Redesigning a nanobody against an Hpt domain-containing protein

The starting design is a nanobody modelled with its CDR loops resting on the helices of its target, an Hpt domain-containing protein from Rhodobacterales. All structures and outcomes here come from computation, and none from measurement.

Starting nanobody: EVQLVESGGGLVQPGGSLRLSCAASGFPFIYYRMSWVRQAPGKGLEWIGRIFLAGGAIYNPSLKSLVTISRDNSKNTLYLQMNSLRAEDTATYYCARSEGMGIHDLGDFDIWGQGTTVTVSS

Target: MIDWNKVHELREDIGREDFSEVVDLFLEEVELTIAALGNADRSMEHDLHFLKGSASNLGFVAFADLCRQGETAASQGNAGKVNVPEIVGIYRDSKDAFLTDFDLKLAG

In silico complex, binder last:
Amino acid sequence: MIDWNKVHELREDIGREDFSEVVDLFLEEVELTIAALGNADRSMEHDLHFLKGSASNLGFVAFADLCRQGETAASQGNAGKVNVPEIVGIYRDSKDAFLTDFDLKLAG
Amino acid sequence: EVQLVESGGGLVQPGGSLRLSCAASGFPFIYYRMSWVRQAPGKGLEWIGRIFLAGGAIYNPSLKSLVTISRDNSKNTLYLQMNSLRAEDTATYYCARSEGMGIHDLGDFDIWGQGTTVTVSS
Repeated sequence: MIDWNKVHELREDIGREDFSEVVDLFLEEVELTIAALGNADRSMEHDLHFLKGSASNLGFVAFADLCRQGETAASQGNAGKVNVPEIVGIYRDSKDAFLTDFDLKLAG
Repeated sequence: EVQLVESGGGLVQPGGSLRLSCAASGFPFIYYRMSWVRQAPGKGLEWIGRIFLAGGAIYNPSLKSLVTISRDNSKNTLYLQMNSLRAEDTATYYCARSEGMGIHDLGDFDIWGQGTTVTVSS
């Protein structure tokens, strides 16, 4: 669910003092984009492409995989077949796992 | 045609301020993080900062007190406000489209502008 090696790489890139703030920005942005999924004035393909990239950077590998599958379906004209509830669910599970283990996995 | 066009460069005195603009066209601007990068004469590329879709930004720690990045999604425009300019801030300033990789990794920029030149000189 979480690739903690990716999380460590991101922390090294950002710096320990700023890491929590930058992660909060990433998560806020992802949540706004998830809330907009399927809105008529937005592109499902572009939103899922963005979510896939953000999930990959955060090490949310299960979330990234579902976003990739949805992006592919949307690019093929099948946006209506994208399982948005499942994408929301895996994100919530990934965020919960990330926050639960945050201090333990990043202690050193 | 995907295009980024910087403007607002020029000659400015030390201690002065300048606002650069980057006009984006040919792609859906609201779906992309954007960055500013600069290159001083004879030097390598230096990342300045990155702005997220909703307007939060992260900065190179050495420049954080001198610069502010903002965006106007309704005008497809990215801005760089620079204050307290010094001779060492003389550079060509580029805007770039980001895919959201690490903050120090310049390799995730797939579209670049032509650059606008800032000269800080008395």

Numbering runs sequentially along each chain, with no antibody scheme. In CDR1, P28 lies against target H46, while Y31 meets target R42, H46 and D47 and hydrogen bonds to the backbone of S43. Binder R33 forms a salt bridge with target E29, touches F50 and hydrogen bonds to S54. In CDR2, F52 contacts target F26 and E29, L53 contacts target E29 and F50, and I58 reaches target V22. In CDR3, I103 rests on target I14.

Each candidate is made from, and compared with, the parent sequence, meaning the best design so far. Mutations always name binder residues.

1. Problem: Is P28Q+Y31E+M101Q likely to hurt the interaction with the target? Solution: Yes, it is predicted to hurt, and the parent sequence stays. The candidate has no reliable pose, so its contacts cannot be read. Y31E trades a ring lying against target H46 and D47 for a negative charge, which D47 may repel, but any of the three mutations could contribute.

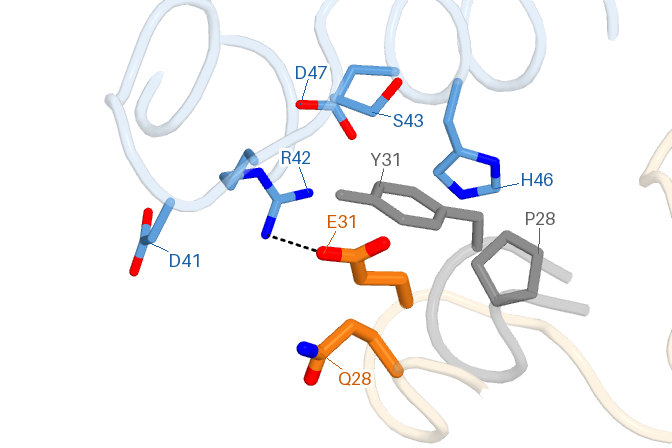
Y31E and P28Q near target R42, H46 and D47, with old side chains gray, new ones orange and target residues blue. The close-ups each come from a single predicted structure, whose polar contacts are dashed; the description keeps to bonds found in a majority of the models.

2. Problem: Would A54V+M101L+G102K be a step backward for this binder? Solution: No, it is a predicted step forward, and all three mutations are kept. These positions previously made little contact. Now V54 packs against target E28 and E29, and L101 meets target L10 and N57, with a backbone hydrogen bond to the latter. K102 touches target D13 and forms a salt bridge with E9. The added contact plausibly outweighs losses elsewhere, including that between binder P28 and target H46, though no single mutation can take the credit.

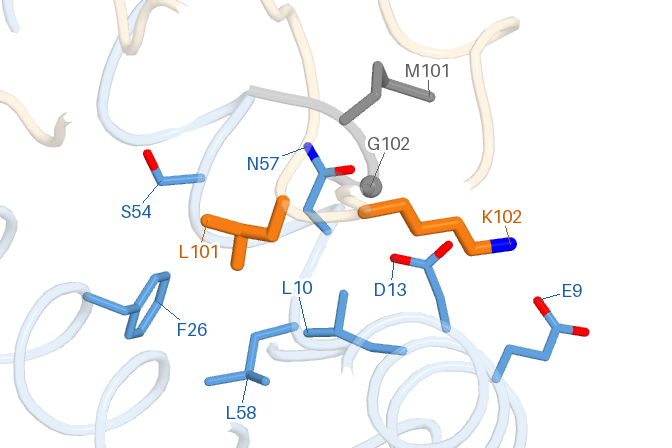
M101L and G102K with target E9, L10, D13 and N57.

3. Problem: Does binding survive K102N intact? Solution: Yes, predicted binding improves, and N102 joins the parent sequence. The salt bridge to target E9 goes, as do backbone hydrogen bonds from binder I103 and H104 to target D13. In exchange, asparagine makes its own hydrogen bond to D13 and settles against target L10 and I14, while binder L101 reaches target V22. A short neutral side chain may suit this partly hydrophobic patch better than lysine.

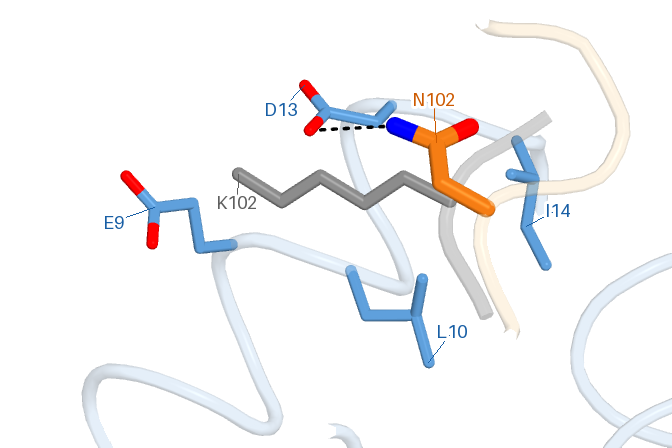
K102N with target E9, L10, D13 and I14.

4. Problem: Could you say whether F52Y is likely to harm the interaction? Solution: Yes, the predicted harm is large, and the candidate is dropped. Tyrosine keeps the ring's contacts with target L25 and E29 and adds V22. Elsewhere, binder R33 loses target F50, L101 loses target V22 and P28 loses target H46, although Y31 gains contacts. The extra hydroxyl may shift how the loops sit in this parent sequence.

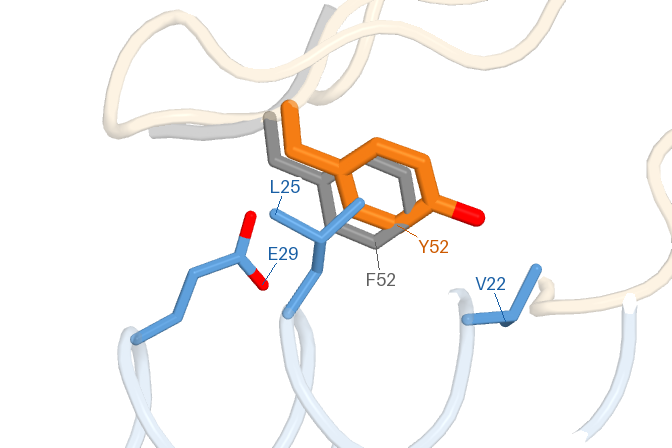
F52Y with target V22, L25 and E29.

5. Problem: Would I30R set this binder back? Solution: No, the prediction is more like standing still, so the parent sequence remains. Isoleucine only grazes target R42. Arginine puts a positive charge near that positive residue, and binder N102 loses its contact with target I14, yet neither change has an evident cost here.

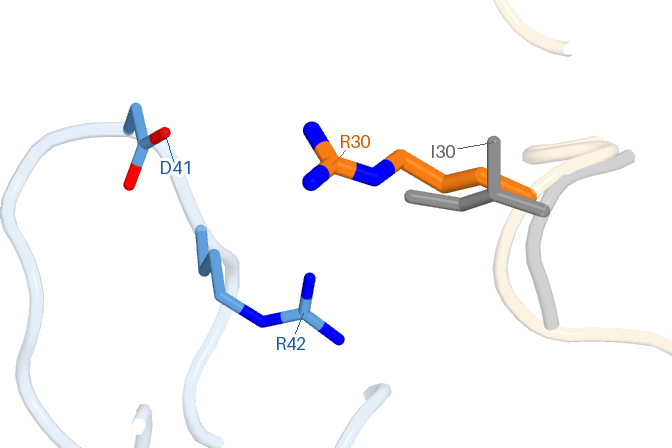
I30R beside target D41 and R42.

6. Problem: Does binding come through P28T+R33Y+F52H intact? Solution: No, it is predicted to weaken greatly, and the mutations are discarded. No dependable pose emerges. Tyrosine cannot reproduce the salt bridge from R33 to target E29, and histidine offers target L25 a more polar ring than phenylalanine. Both are plausible costs, inseparable here from the loss of the proline.

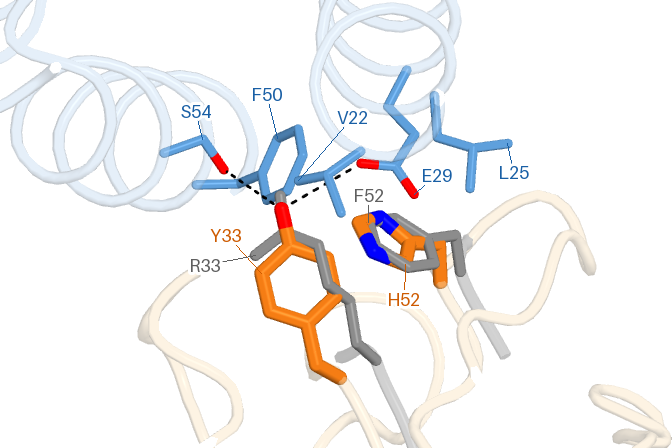
R33Y and F52H with target L25, E29, F50 and S54.

7. Problem: Is F29L+F52Y likely to damage the interaction? Solution: Yes, the modelled interaction is worse, and neither mutation is kept. Binder position 29 has no consistent target contact before or after, and Y52 touches target L25 and E29 as phenylalanine does. Binder E99 gains a hydrogen bond to target H49 while H104 loses its bond to target D18. That exchange does not clearly explain the decline.

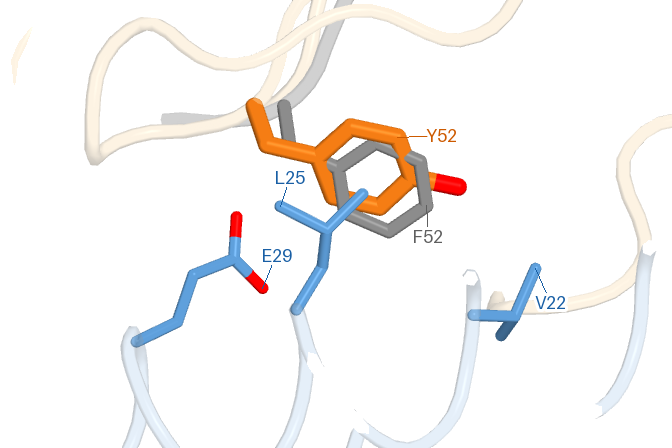
The F52Y mutation of this pair, beside target V22, L25 and E29.

8. Problem: Would L53K+L101Q be a step backward? Solution: Yes, predicted binding worsens sharply, and the parent sequence stands. The candidate cannot be placed with confidence. In the parent sequence, L53 lies against target F50 and E29, and L101 sits among target L10, V22, F26 and L58. Putting charged or polar groups against such largely hydrophobic surfaces probably costs more than any attraction between lysine and E29 repays.

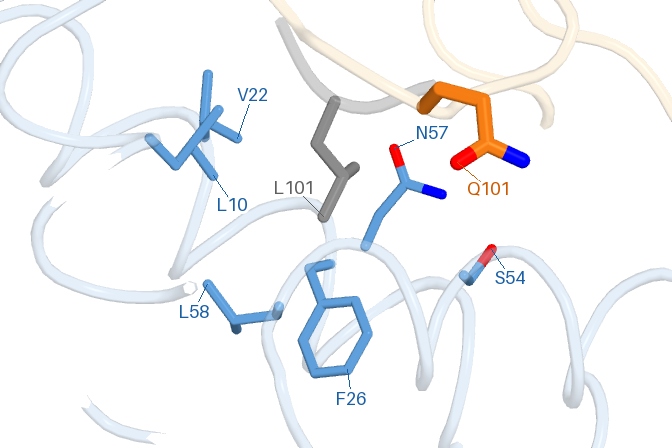
L101Q laid onto the parent sequence's pose, among target L10, V22, F26 and L58.

9. Problem: Does binding survive F52Y+I103P? Solution: Yes, and it is predicted to improve, so both mutations carry forward. Y52 retains the contacts with target L25 and E29. P103 keeps those with target I14 and V22 but leaves D18, and binder N102 loses its hydrogen bond to target D13. Since F52Y alone does much worse in the same parent sequence, proline makes the difference alongside Y52. The contacts do not show why, though its ring may hold CDR3 in a favorable shape.

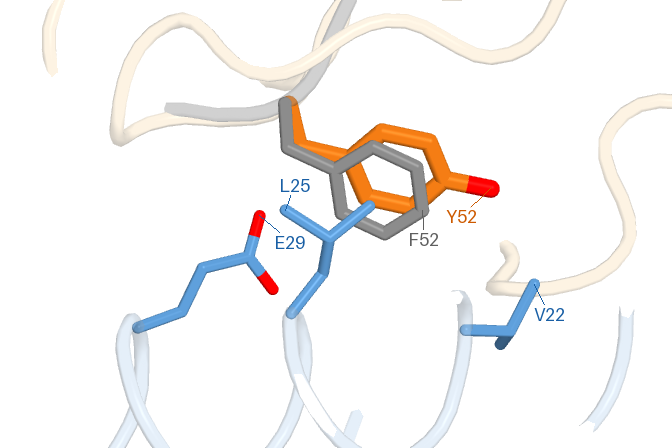
The F52Y mutation of this candidate, with target V22, L25 and E29.

10. Problem: Should we expect Y31F+N102S to hurt the interaction? Solution: Yes, the computed loss is large, and the pair is set aside. There is no trustworthy pose to inspect. Phenylalanine lacks the hydroxyl with which Y31 bonds to the backbone of target S43, and serine may fall short of target I14, which N102 touches. Either trimming could matter.

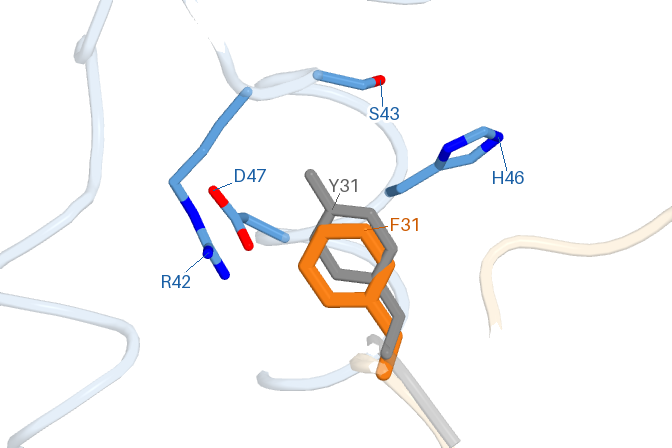
Y31F with target R42, S43, H46 and D47.

11. Problem: Would P28E+N102H+P103V move this binder backward? Solution: Yes, a long way in the prediction, so nothing is kept. Binder E28 gains a hydrogen bond to target H46, and H102 trades contact with target I14 for a bond to D13. V103, however, only brushes target I14 and leaves V22, while binder L101 also loses V22 and R33 loses target F50. The new hydrogen bonds seem poor compensation for the lost hydrophobic packing.

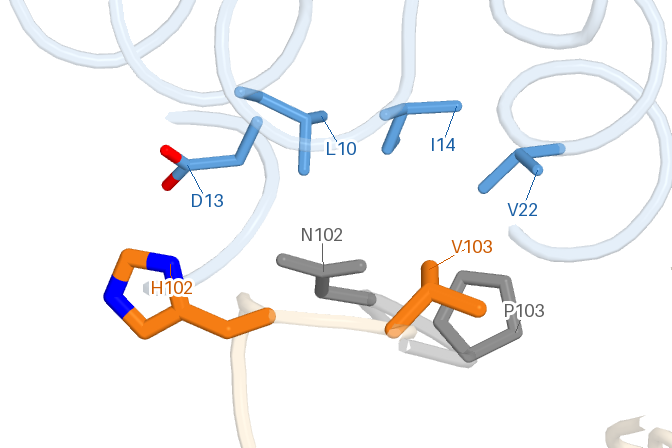
N102H and P103V with target L10, D13, I14 and V22.

12. Problem: Does binding withstand V54A? Solution: No, it is predicted to weaken greatly, and valine stays. V54 spans target E28, E29 and L32, whereas alanine reaches only E28. Binder L101 also loses target V22 and its backbone hydrogen bond to N57. This lone reversion isolates the value of valine, whose branched side chain may help seat the wider interface.

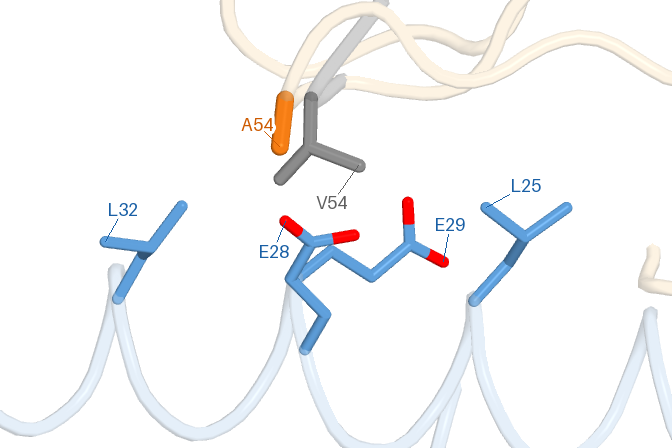
V54A with target L25, E28, E29 and L32.

13. Problem: Is R33D+V54N+G56L likely to hurt the interaction? Solution: Yes, severely according to the prediction, and the parent sequence is unchanged. No convincing pose is found. Aspartate reverses the charge facing target E29, asparagine makes the contact with target L32 polar, and leucine adds bulk where glycine skims target L25. Charge repulsion is a natural suspect, but the effects cannot be separated.

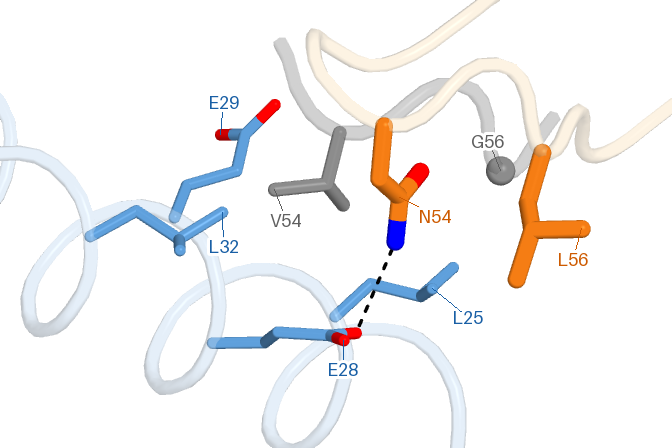
V54N and G56L with target L25, E28, E29 and L32.

14. Problem: Would R33Y+L101D be a setback? Solution: Yes, expected binding is far worse, and the candidate is rejected. Its placement is also uncertain. R33Y removes the positive partner of target E29, while L101D brings a carboxylate to the site lined by target L10, V22, F26 and L58. Stripping water from an unpaired charge is costly, so both mutations may do harm.

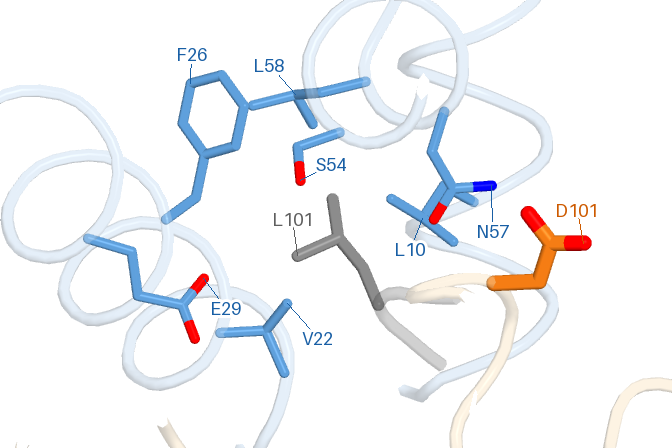
L101D superimposed on the parent sequence's pose, with target L10, V22, F26 and L58.

15. Problem: Does binding survive I30R in the current parent sequence? Solution: No, this time it is predicted to weaken, and I30 remains. Arginine again replaces a glancing contact with a like charge near target R42, while binder E99 gains a hydrogen bond to target H49. Repulsion may be why the mutation helps in neither setting, but the contacts do not explain why it costs something only here.

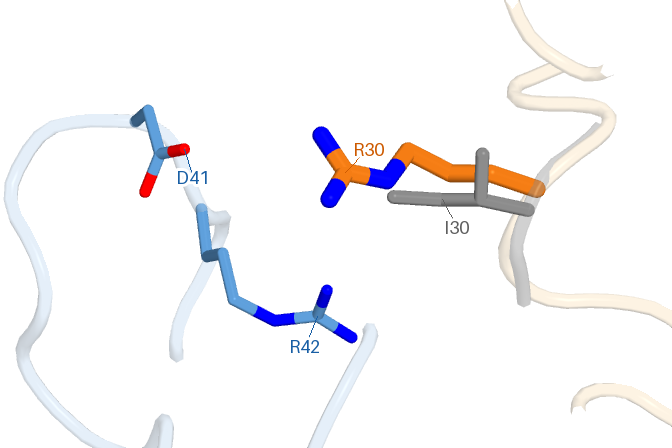
I30R near target D41 and R42.

16. Problem: Could you tell whether L53T+V54W+I58H is likely to impair the interaction? Solution: Yes, the computed interaction suffers, and the mutations are dropped. The old contacts at these positions persist. T53 adds a hydrogen bond to target E29, W54 reaches target L25, and H58 bonds to target D18. Yet binder L101 loses its backbone bond to target N57, and H104 leaves target I14. A fuller CDR2 surface may come at the expense of how CDR3 fits.

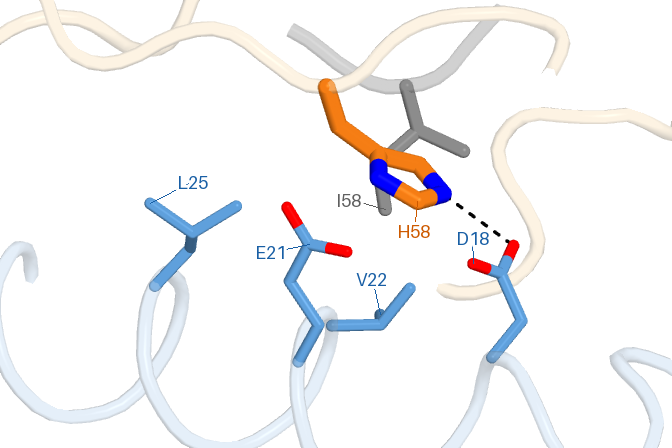
I58H with target D18, E21, V22 and L25.

17. Problem: Would G100S be a step backward for this binder? Solution: Yes, modelled binding worsens, so glycine is retained. Either residue only skims target N57, but the neighboring binder L101 loses target L58, while I58 gains target D18. Glycine permits backbone angles that serine disfavors, and this freedom may help position L101.

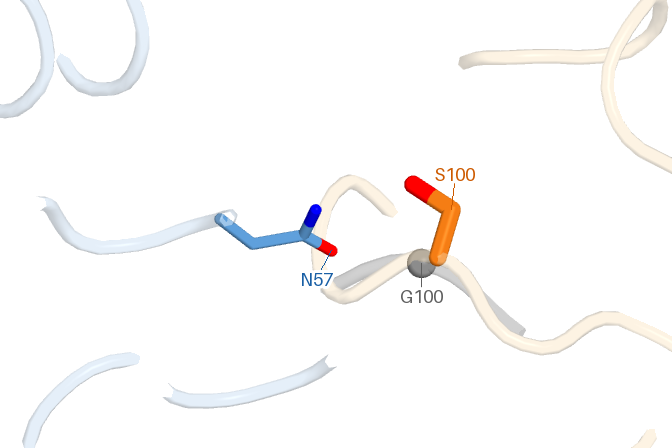
G100S beside target N57.

18. Problem: Does binding survive V54A+L101Y intact? Solution: No, it is predicted to weaken sharply, and the parent sequence holds. Alanine again touches only target E28. Y101 keeps target L10 and N57 but loses V22, F26, L58 and the backbone hydrogen bond, suggesting that the ring fits less well than leucine. Because V54A alone already causes a large loss, the share due to L101Y is unknown.

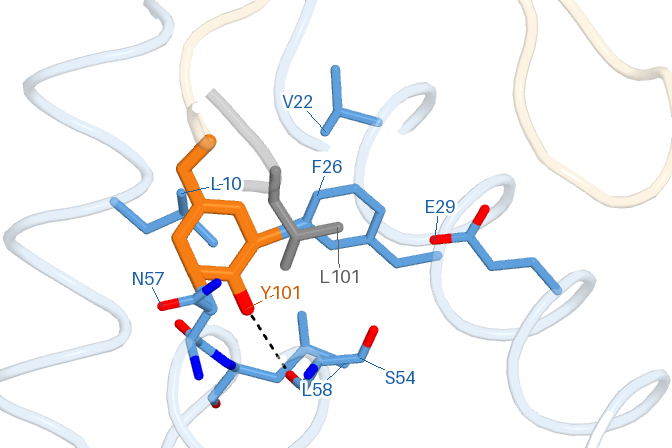
L101Y with target L10, V22, F26, N57 and L58.

The best design overall is candidate 9, which carries F52Y+A54V+M101L+G102N+I103P relative to the start. Its predicted binding is far better than that of the starting design, and its interface is modelled with moderate confidence.

Final nanobody: EVQLVESGGGLVQPGGSLRLSCAASGFPFIYYRMSWVRQAPGKGLEWIGRIYLVGGAIYNPSLKSLVTISRDNSKNTLYLQMNSLRAEDTATYYCARSEGLNPHDLGDFDIWGQGTTVTVSS

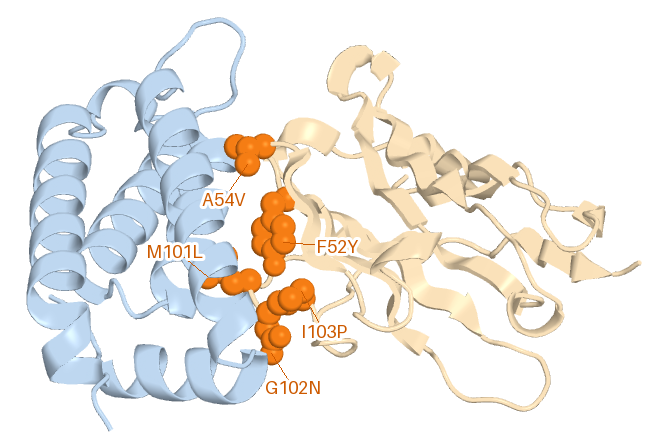
The final complex, with the target pale blue, the binder pale orange and side chains that differ from the start as orange spheres.

The predictions favor a binder that covers this target's hydrophobic patches with moderately sized side chains. In CDR3, that means leucine at 101 against target L10, V22, F26 and L58, with glycine before it. Asparagine is preferred to lysine at 102, beside target I14, and proline at 103 helps when position 52 is tyrosine. H104 adds a hydrogen bond to target D18.

In CDR2, valine at 54 has the clearest support, spanning target E28, E29 and L32. An aromatic ring at 52, leucine at 53 and isoleucine at 58 extend the packing along the same helix. In CDR1, the favored designs keep P28 against target H46, Y31 by target S43, H46 and D47, and the positive R33 paired with target E29, although none of these is tested alone.

The predictions argue against alanine at 54, serine at 100 and tyrosine at 52 without P103, and show no gain from a positive charge at 30 beside target R42. Less directly, combined mutations warn against replacing R33 or putting polar side chains at 53 and 101. Above all, they favor preserving the hydrophobic fit of CDR3 over adding hydrogen bonds that come at its expense.